# Substitutions in a minibinder for a tlde1 domain-containing protein

The target is a tlde1 domain-containing protein from an unclassified Sphingomonas.

Target sequence: MLLIQYYRRSGGLFLQQSDAKLPLGRGYSGTGSGRNNPDLSGVRNVGPIPSGRWLMRADVAASARFAKPVIGLEPLAGTATFGRSGFLVHGDNAAGDASRGCIVLSRGLRQVLSGLIAEGHDVLTVV

Starting binder sequence: MKGKYSKKELIKMSEKLAEKTDEVEYKGQINEKNIKKLAKELFEILSGLSKSDFKEVLKRAKNYGKYEGLSPLEKILNKIRVFTRLTVIVLN

Modelled complex:
């Protein structure tokens, strides 16, 4: 019953088990007016990752330009994607504008997520 | 010095430590002073665990042992992050 949650408006990443809810850290998703703006999750290349349940896939080789680990995100049944695809969790760039819908997290946070995936906790709930 | 903490108290202490750890990273305040303070709080939580719970936390922590590309202080921060969460997971 471990829940891993990413909140689009705050960029907060949390673990929840029973009554305990622990912040893991913070990131962002989306660019410009769409950065951390759930109202624009339907807008390709602008809004944050859509809400719903996403399967986390560890150690994907999505792009050579992103430092490892890079985590793939695949929508689970019932998650509306608005025709958008190719979502990842990856690192930031120097400008702080590395997302057009992917979730940007620090390397340390991505390493923690990889450990959680290895323990069988591979569902991310985007809120 | 201190009596035993209840399971509920240890979980609450772990929640607060997680908040402090997040704040330190978010504000770019990863330095020796702040990391030592966080580490002391973690040690207090871990010292409150039963022998069997502590062993389980240590066993699980081995699965998170690769912190490539992090500075020494960032590695310590990540260890604090992991042990804090594992404590809550094991106590539940």
């Amino acid at each position: 019953m471990l829940l891993i949650q990413y909140y689009r408006r705050s960029g907060g990443l949390f673990l929840q088990q029973s009554d305990a809810k622990l912040p893991l850290g913070r990131g962002y998703s989306g660019t410009g007016s769409g950065r951390n703006n759930p109202d624009l999750s339907g807008v390709r290349n602008v809004g944050p990752i859509p809400s719903g349940r996403w399967l986390m896939r560890a150690d994907v080789a999505a792009s050579a330009r992103f430092a490892k680990p890079v985590i793939g995100l695949e929508p689970l049944a019932g998650t509306a994607t608005f025709g958008r695809s190719g979502f990842l969790v990856h690192g930031d760039n120097a400008a702080g504008d590395a997302s057009r819908g992917c979730i940007v997290l620090s390397r340390g946070l991505r390493q923690v997520l990889s450990g959680l995936i290895a323990e069988g906790h591979d569902v991310l709930t985007v809120v | 010095m201190k009596g035993k903490y209840s399971k509920k108290e240890l979980i609450k202490m772990s929640e607060k430590l997680a908040e402090k750890t997040d704040e330190v990273e978010y504000k770019g305040q990863i330095n020796e002073k702040n990391i030592k303070k966080l580490a002391k709080e973690l040690f207090e939580i871990l010292s409150g665990l039963s022998k069997s719970d502590f062993k389980e936390v240590l066993k699980r922590a081995k699965n998170y042992g690769k912190y490539e590309g992090l500075s020494p202080l960032e590695k310590i921060l990540n260890k604090i992050r992991v042990f804090t969460r594992l404590t809550v997971i094991v106590l539940n």

All structures and binding outcomes described here are computed predictions, and none has been measured.

1. What does I89→S do in the binder's fourth helix, where the isoleucine rests against target L2? Predicted affinity falls sharply, and the starting design remains the running best. The variant has no reliable bound pose. Serine is small and polar, so it probably cannot replace the nonpolar bulk of isoleucine.

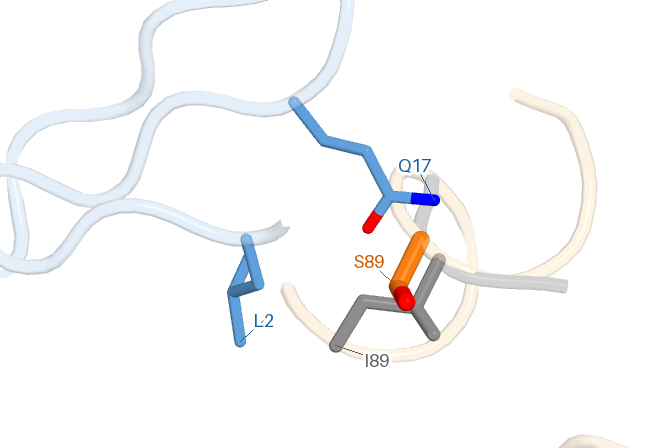
I89→S is laid onto the earlier pose near target L2 and Q17, with the old side chain gray, the new one orange and target residues blue. Dashes in these pictures mark polar contacts in a single prediction; the discussion ignores those that don't recur across predictions.

2. Binder I11, in the first helix, only grazes target A20; how does I11→L fare? The variant is expected to be a much weaker binder and is set aside. Its placement on the target is uncertain. Leucine differs from isoleucine only in its branching, and so faint a contact does not explain the loss.

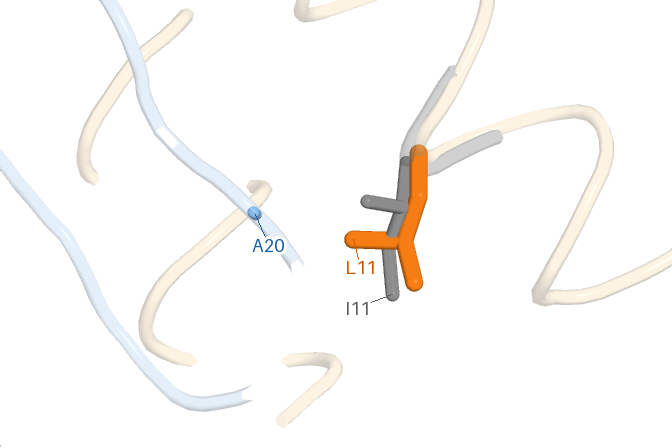
I11→L is shown beside target A20.

3. What follows from N63→F in the third helix, where the asparagine lightly brushes target G115 and E119? Predicted affinity falls far below that of the starting design. No dependable pose emerges, perhaps because a large nonpolar ring fits poorly beside the charged E119.

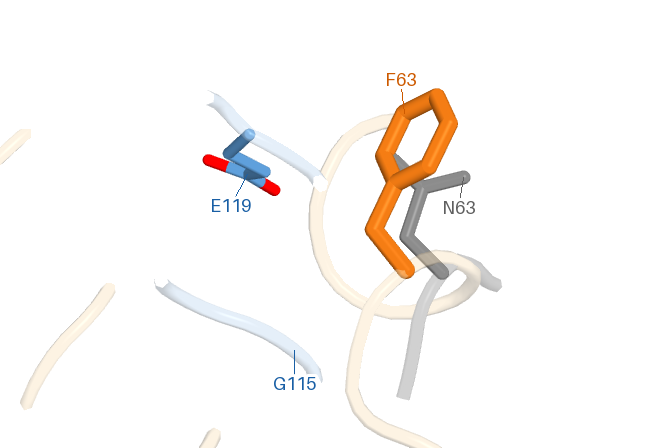
N63→F is overlaid on the earlier pose, with target G115 and E119.

4. Binder E68 sits in a loop and hydrogen-bonds to target Q111 through its backbone; does E68→N matter? It does: predicted affinity falls steeply, and the glutamate stays. The variant cannot be placed with confidence. Asparagine has the same backbone, so that bond alone does not explain the result, though the loop may depend on glutamate's charge or shape.

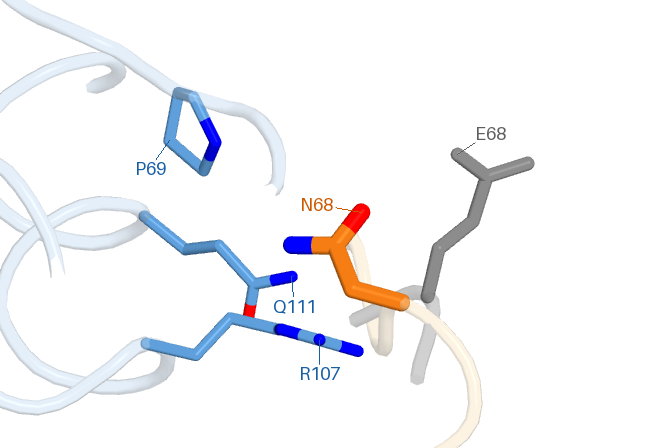
E68→N is laid onto the earlier pose near target P69, R107 and Q111.

5. How does the binder respond to V82→S, at a fourth-helix position in slight contact with target V112? A far weaker binder is expected, so the substitution is dropped. There is no trustworthy pose to inspect. Valine's branched, nonpolar side chain may support the local packing in a way that serine cannot.

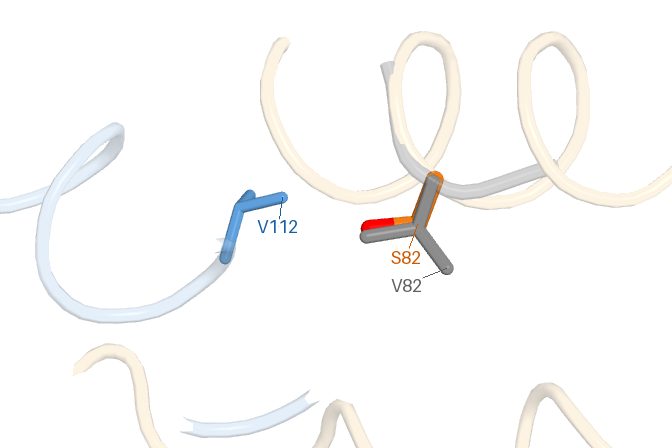
V82→S appears on the earlier pose beside target V112.

6. Binder Y64, in the third helix, lies against target G115 and E119; what comes of Y64→H? Predicted affinity falls a long way, leaving the starting design as the running best. The bound arrangement becomes uncertain. Histidine is still aromatic, but its smaller, more polar ring probably covers this target helix less well.

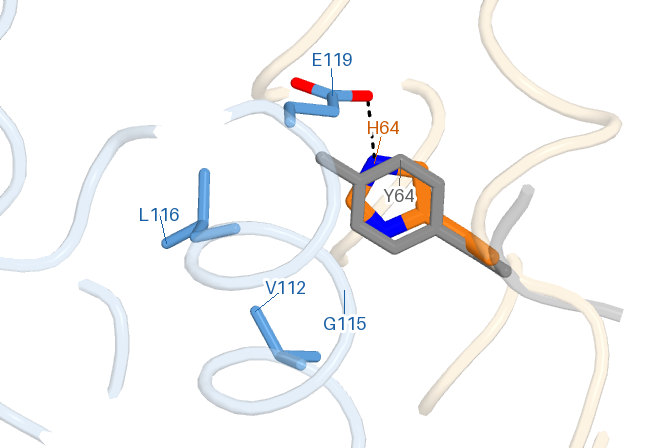
Y64→H is shown with target V112, G115, L116 and E119.

7. What happens with I89→M, another substitution of the isoleucine that meets target L2? Predicted affinity rises, and this variant becomes the running best. M89 keeps the L2 contact and adds a hydrogen bond from its backbone to target Q17. Elsewhere, binder E15 now touches target L22, binder R60 touches target E119, and binder N92 hydrogen-bonds to the backbone of Q17. Unlike serine, methionine preserves nonpolar bulk, and its flexibility may let the end of the helix settle closer to the target.

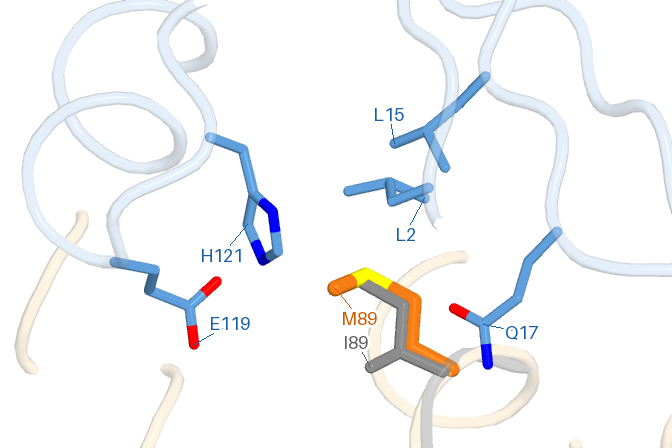
I89→M is shown among target L2, L15, Q17, E119 and H121.

8. With M89 carried forward, what is the effect of L86→E, where the fourth-helix leucine just reaches target E119? The variant is expected to bind much more weakly than the running best and is discarded. It has no well-defined pose. A negative charge near E119 could be repelled, and losing the leucine could also loosen the binder's own packing.

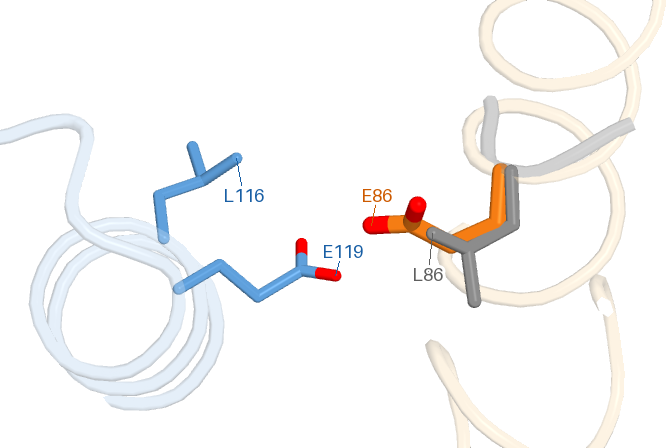
L86→E is overlaid on the earlier pose near target L116 and E119.

9. Binder V82 makes only glancing contact with target V112; what does V82→A bring? It brings a large fall in predicted affinity, so valine is retained. A82 has no steady contact with the target. Binder Y67 gains a backbone hydrogen bond to target Q111, but binder R60 leaves target E119, binder L70 leaves target G108, and binder N78 loses its hydrogen bond to the G108 backbone. Taken with the serine result, this suggests that valine's bulk helps position other interface residues.

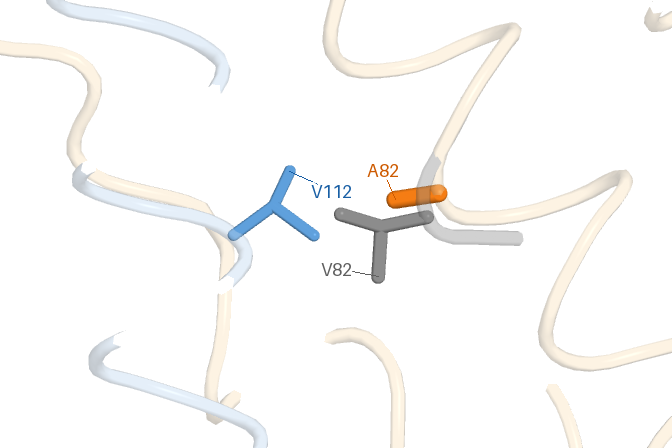
V82→A is shown next to target V112.

10. How does L70→N play out in the binder loop, where the leucine nestles against target R107 and G108? Predicted affinity falls heavily, and the running best is unchanged. No convincing pose is found. Leucine probably covers the nonpolar part of the arginine and the surface left open by the glycine, a role that polar asparagine fills poorly.

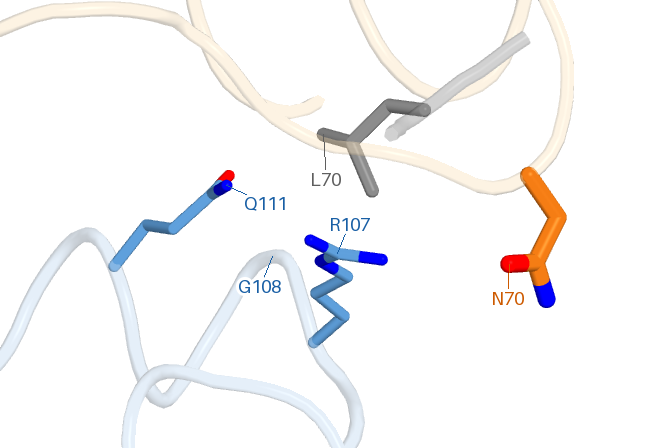
L70→N is laid onto the earlier pose with target R107, G108 and Q111.

11. The binder's last residue, N92, touches target Q17 and hydrogen-bonds to its backbone; what does N92→Q change? The result is expected to be a stronger binder, and Q92 joins M89 in the running best. Q92 keeps the hydrogen bond but not the packing against Q17. Binder M89 loses its contact with target L2 and its backbone bond to Q17, while binder R60 parts from target E119. The longer amide may reach the backbone with better geometry, but the contacts themselves do not account for the gain.

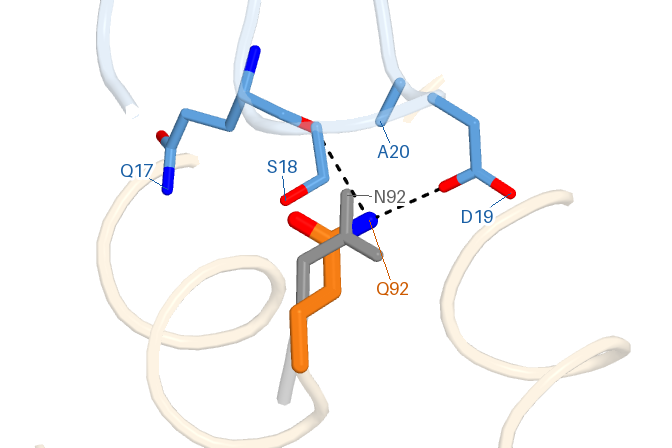
N92→Q is shown alongside target Q17, S18, D19 and A20.

12. What about D22→E in the first helix, where the aspartate contacts target P23 and R26 and forms a salt bridge with the latter? Predicted affinity rises, and the running best now carries E22, M89 and Q92. E22 keeps the salt bridge and lies along target P23, L24, G25 and R26, while binder Q92 gains packing against target Q17. The extra methylene probably lets the side chain follow the target strand while still pairing its charge with R26.

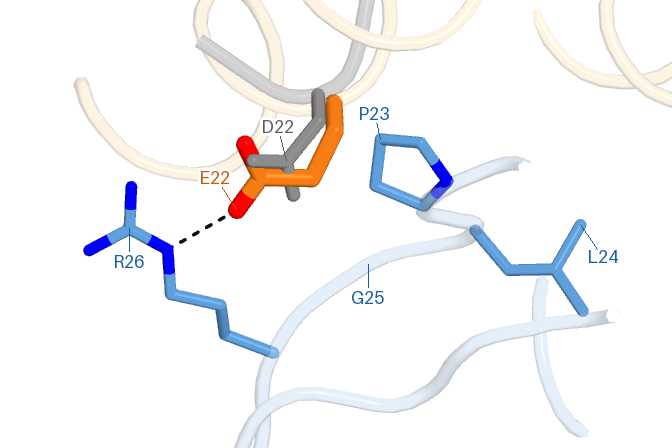
D22→E is shown with target P23, L24, G25 and R26.

13. Binder A18, in the first helix, sits against target L22 and P23; how does A18→I compare with the running best? It is expected to be a much weaker binder, and alanine stays. The prediction gives no reliable pose. Although the target patch is nonpolar, the gap is probably too tight for a branched side chain.

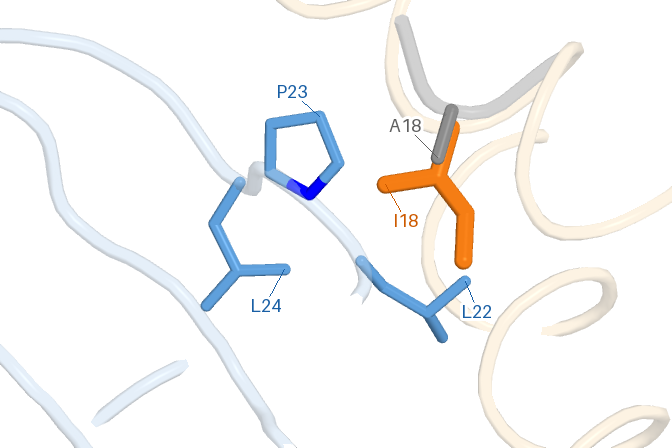
A18→I is overlaid on the earlier pose beside target L22, P23 and L24.

14. In the running best, binder Y64 covers target V112, G115, L116 and E119 and hydrogen-bonds to E119; what does Y64→R do? Predicted affinity falls markedly, so the substitution is not kept. The pose shifts and R64 makes no lasting target contact. Binder E22 also loses target P23, and binder R85 loses target L22. Arginine could in principle pair with E119, but the site appears to need tyrosine's broad ring more than a positive charge.

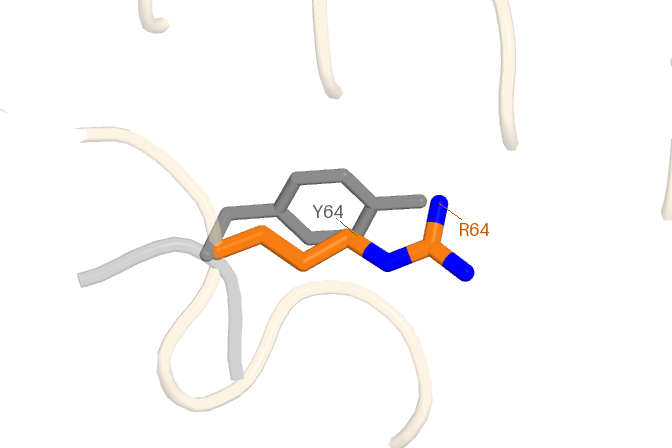
Y64→R is shown with the old binder laid onto the new pose and no target residue near enough to draw.

15. Does reversing a charge with E19→K make a difference, given that this first-helix glutamate leans on target P23? Predicted affinity is essentially unchanged, and the running best keeps E19. K19 still touches P23, though binder G69 loses its backbone hydrogen bond to target R107. The proline contact probably relies on the methylene groups that both side chains offer, whatever their charge.

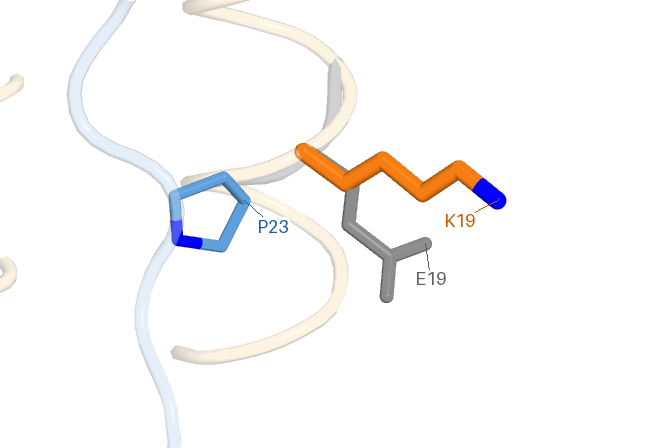
E19→K is shown beside target P23.

16. What results from Y64→V, replacing the ring that spans target V112, G115, L116 and E119 and the hydrogen bond to E119? A far weaker binder is expected, and the running best stands. The binder shifts on the target, and V64 holds no steady contact. As with histidine and arginine, the likely problem is that valine lacks tyrosine's combination of reach, flat surface and hydroxyl group.

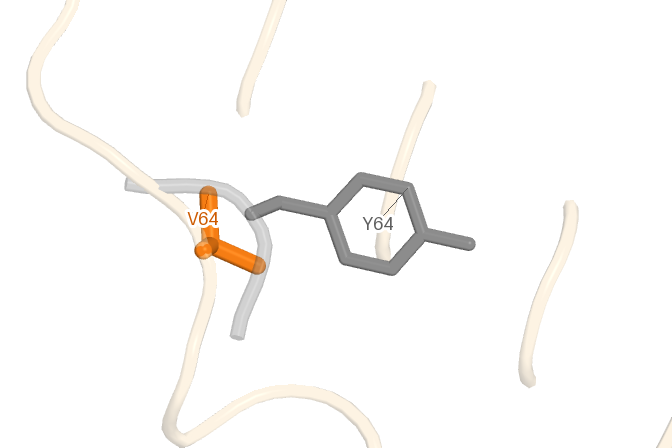
Y64→V is shown with the old binder overlaid on the new pose, where no target residue is close enough to appear.

The best design overall comes from trial 12 and combines D22→E, I89→M and N92→Q. It is expected to be a much stronger binder than the starting design, and its interface is predicted with confidence.

Final binder sequence: MKGKYSKKELIKMSEKLAEKTEEVEYKGQINEKNIKKLAKELFEILSGLSKSDFKEVLKRAKNYGKYEGLSPLEKILNKIRVFTRLTVMVLQ

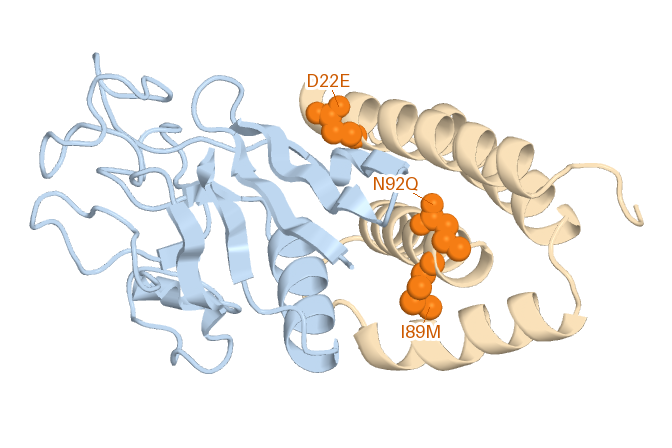
The whole final complex has the target in pale blue and the binder in pale orange, with side chains that differ from the start as orange spheres.

Along the target strand from A20 to R26, the predictions favor a close-fitting helix with small alanine at binder position 18 and glutamate at 22 to pair with target R26. Binder position 19 accepts glutamate or lysine. Around the target helix from R107 to E119, they favor tyrosine at binder position 64, leucine at 70 and glutamate at 68. Near target Q17, they favor flexible, nonpolar methionine at binder position 89 and the longer amide of glutamine at 92.

Other modelled contacts are untested by substitution. They include hydrogen bonds from binder E15, N78 and R81 to the target backbone, and a salt bridge from binder R85 to target E119.

The predictions disfavor added bulk at binder positions 18 and 63, smaller side chains at 82, and the polar replacements tried at 70, 86 and 89. They also caution against treating light contact as freedom to substitute: binder I11, N63, V82 and L86 hardly meet the target, yet every substitution tried there sharply lowers predicted affinity.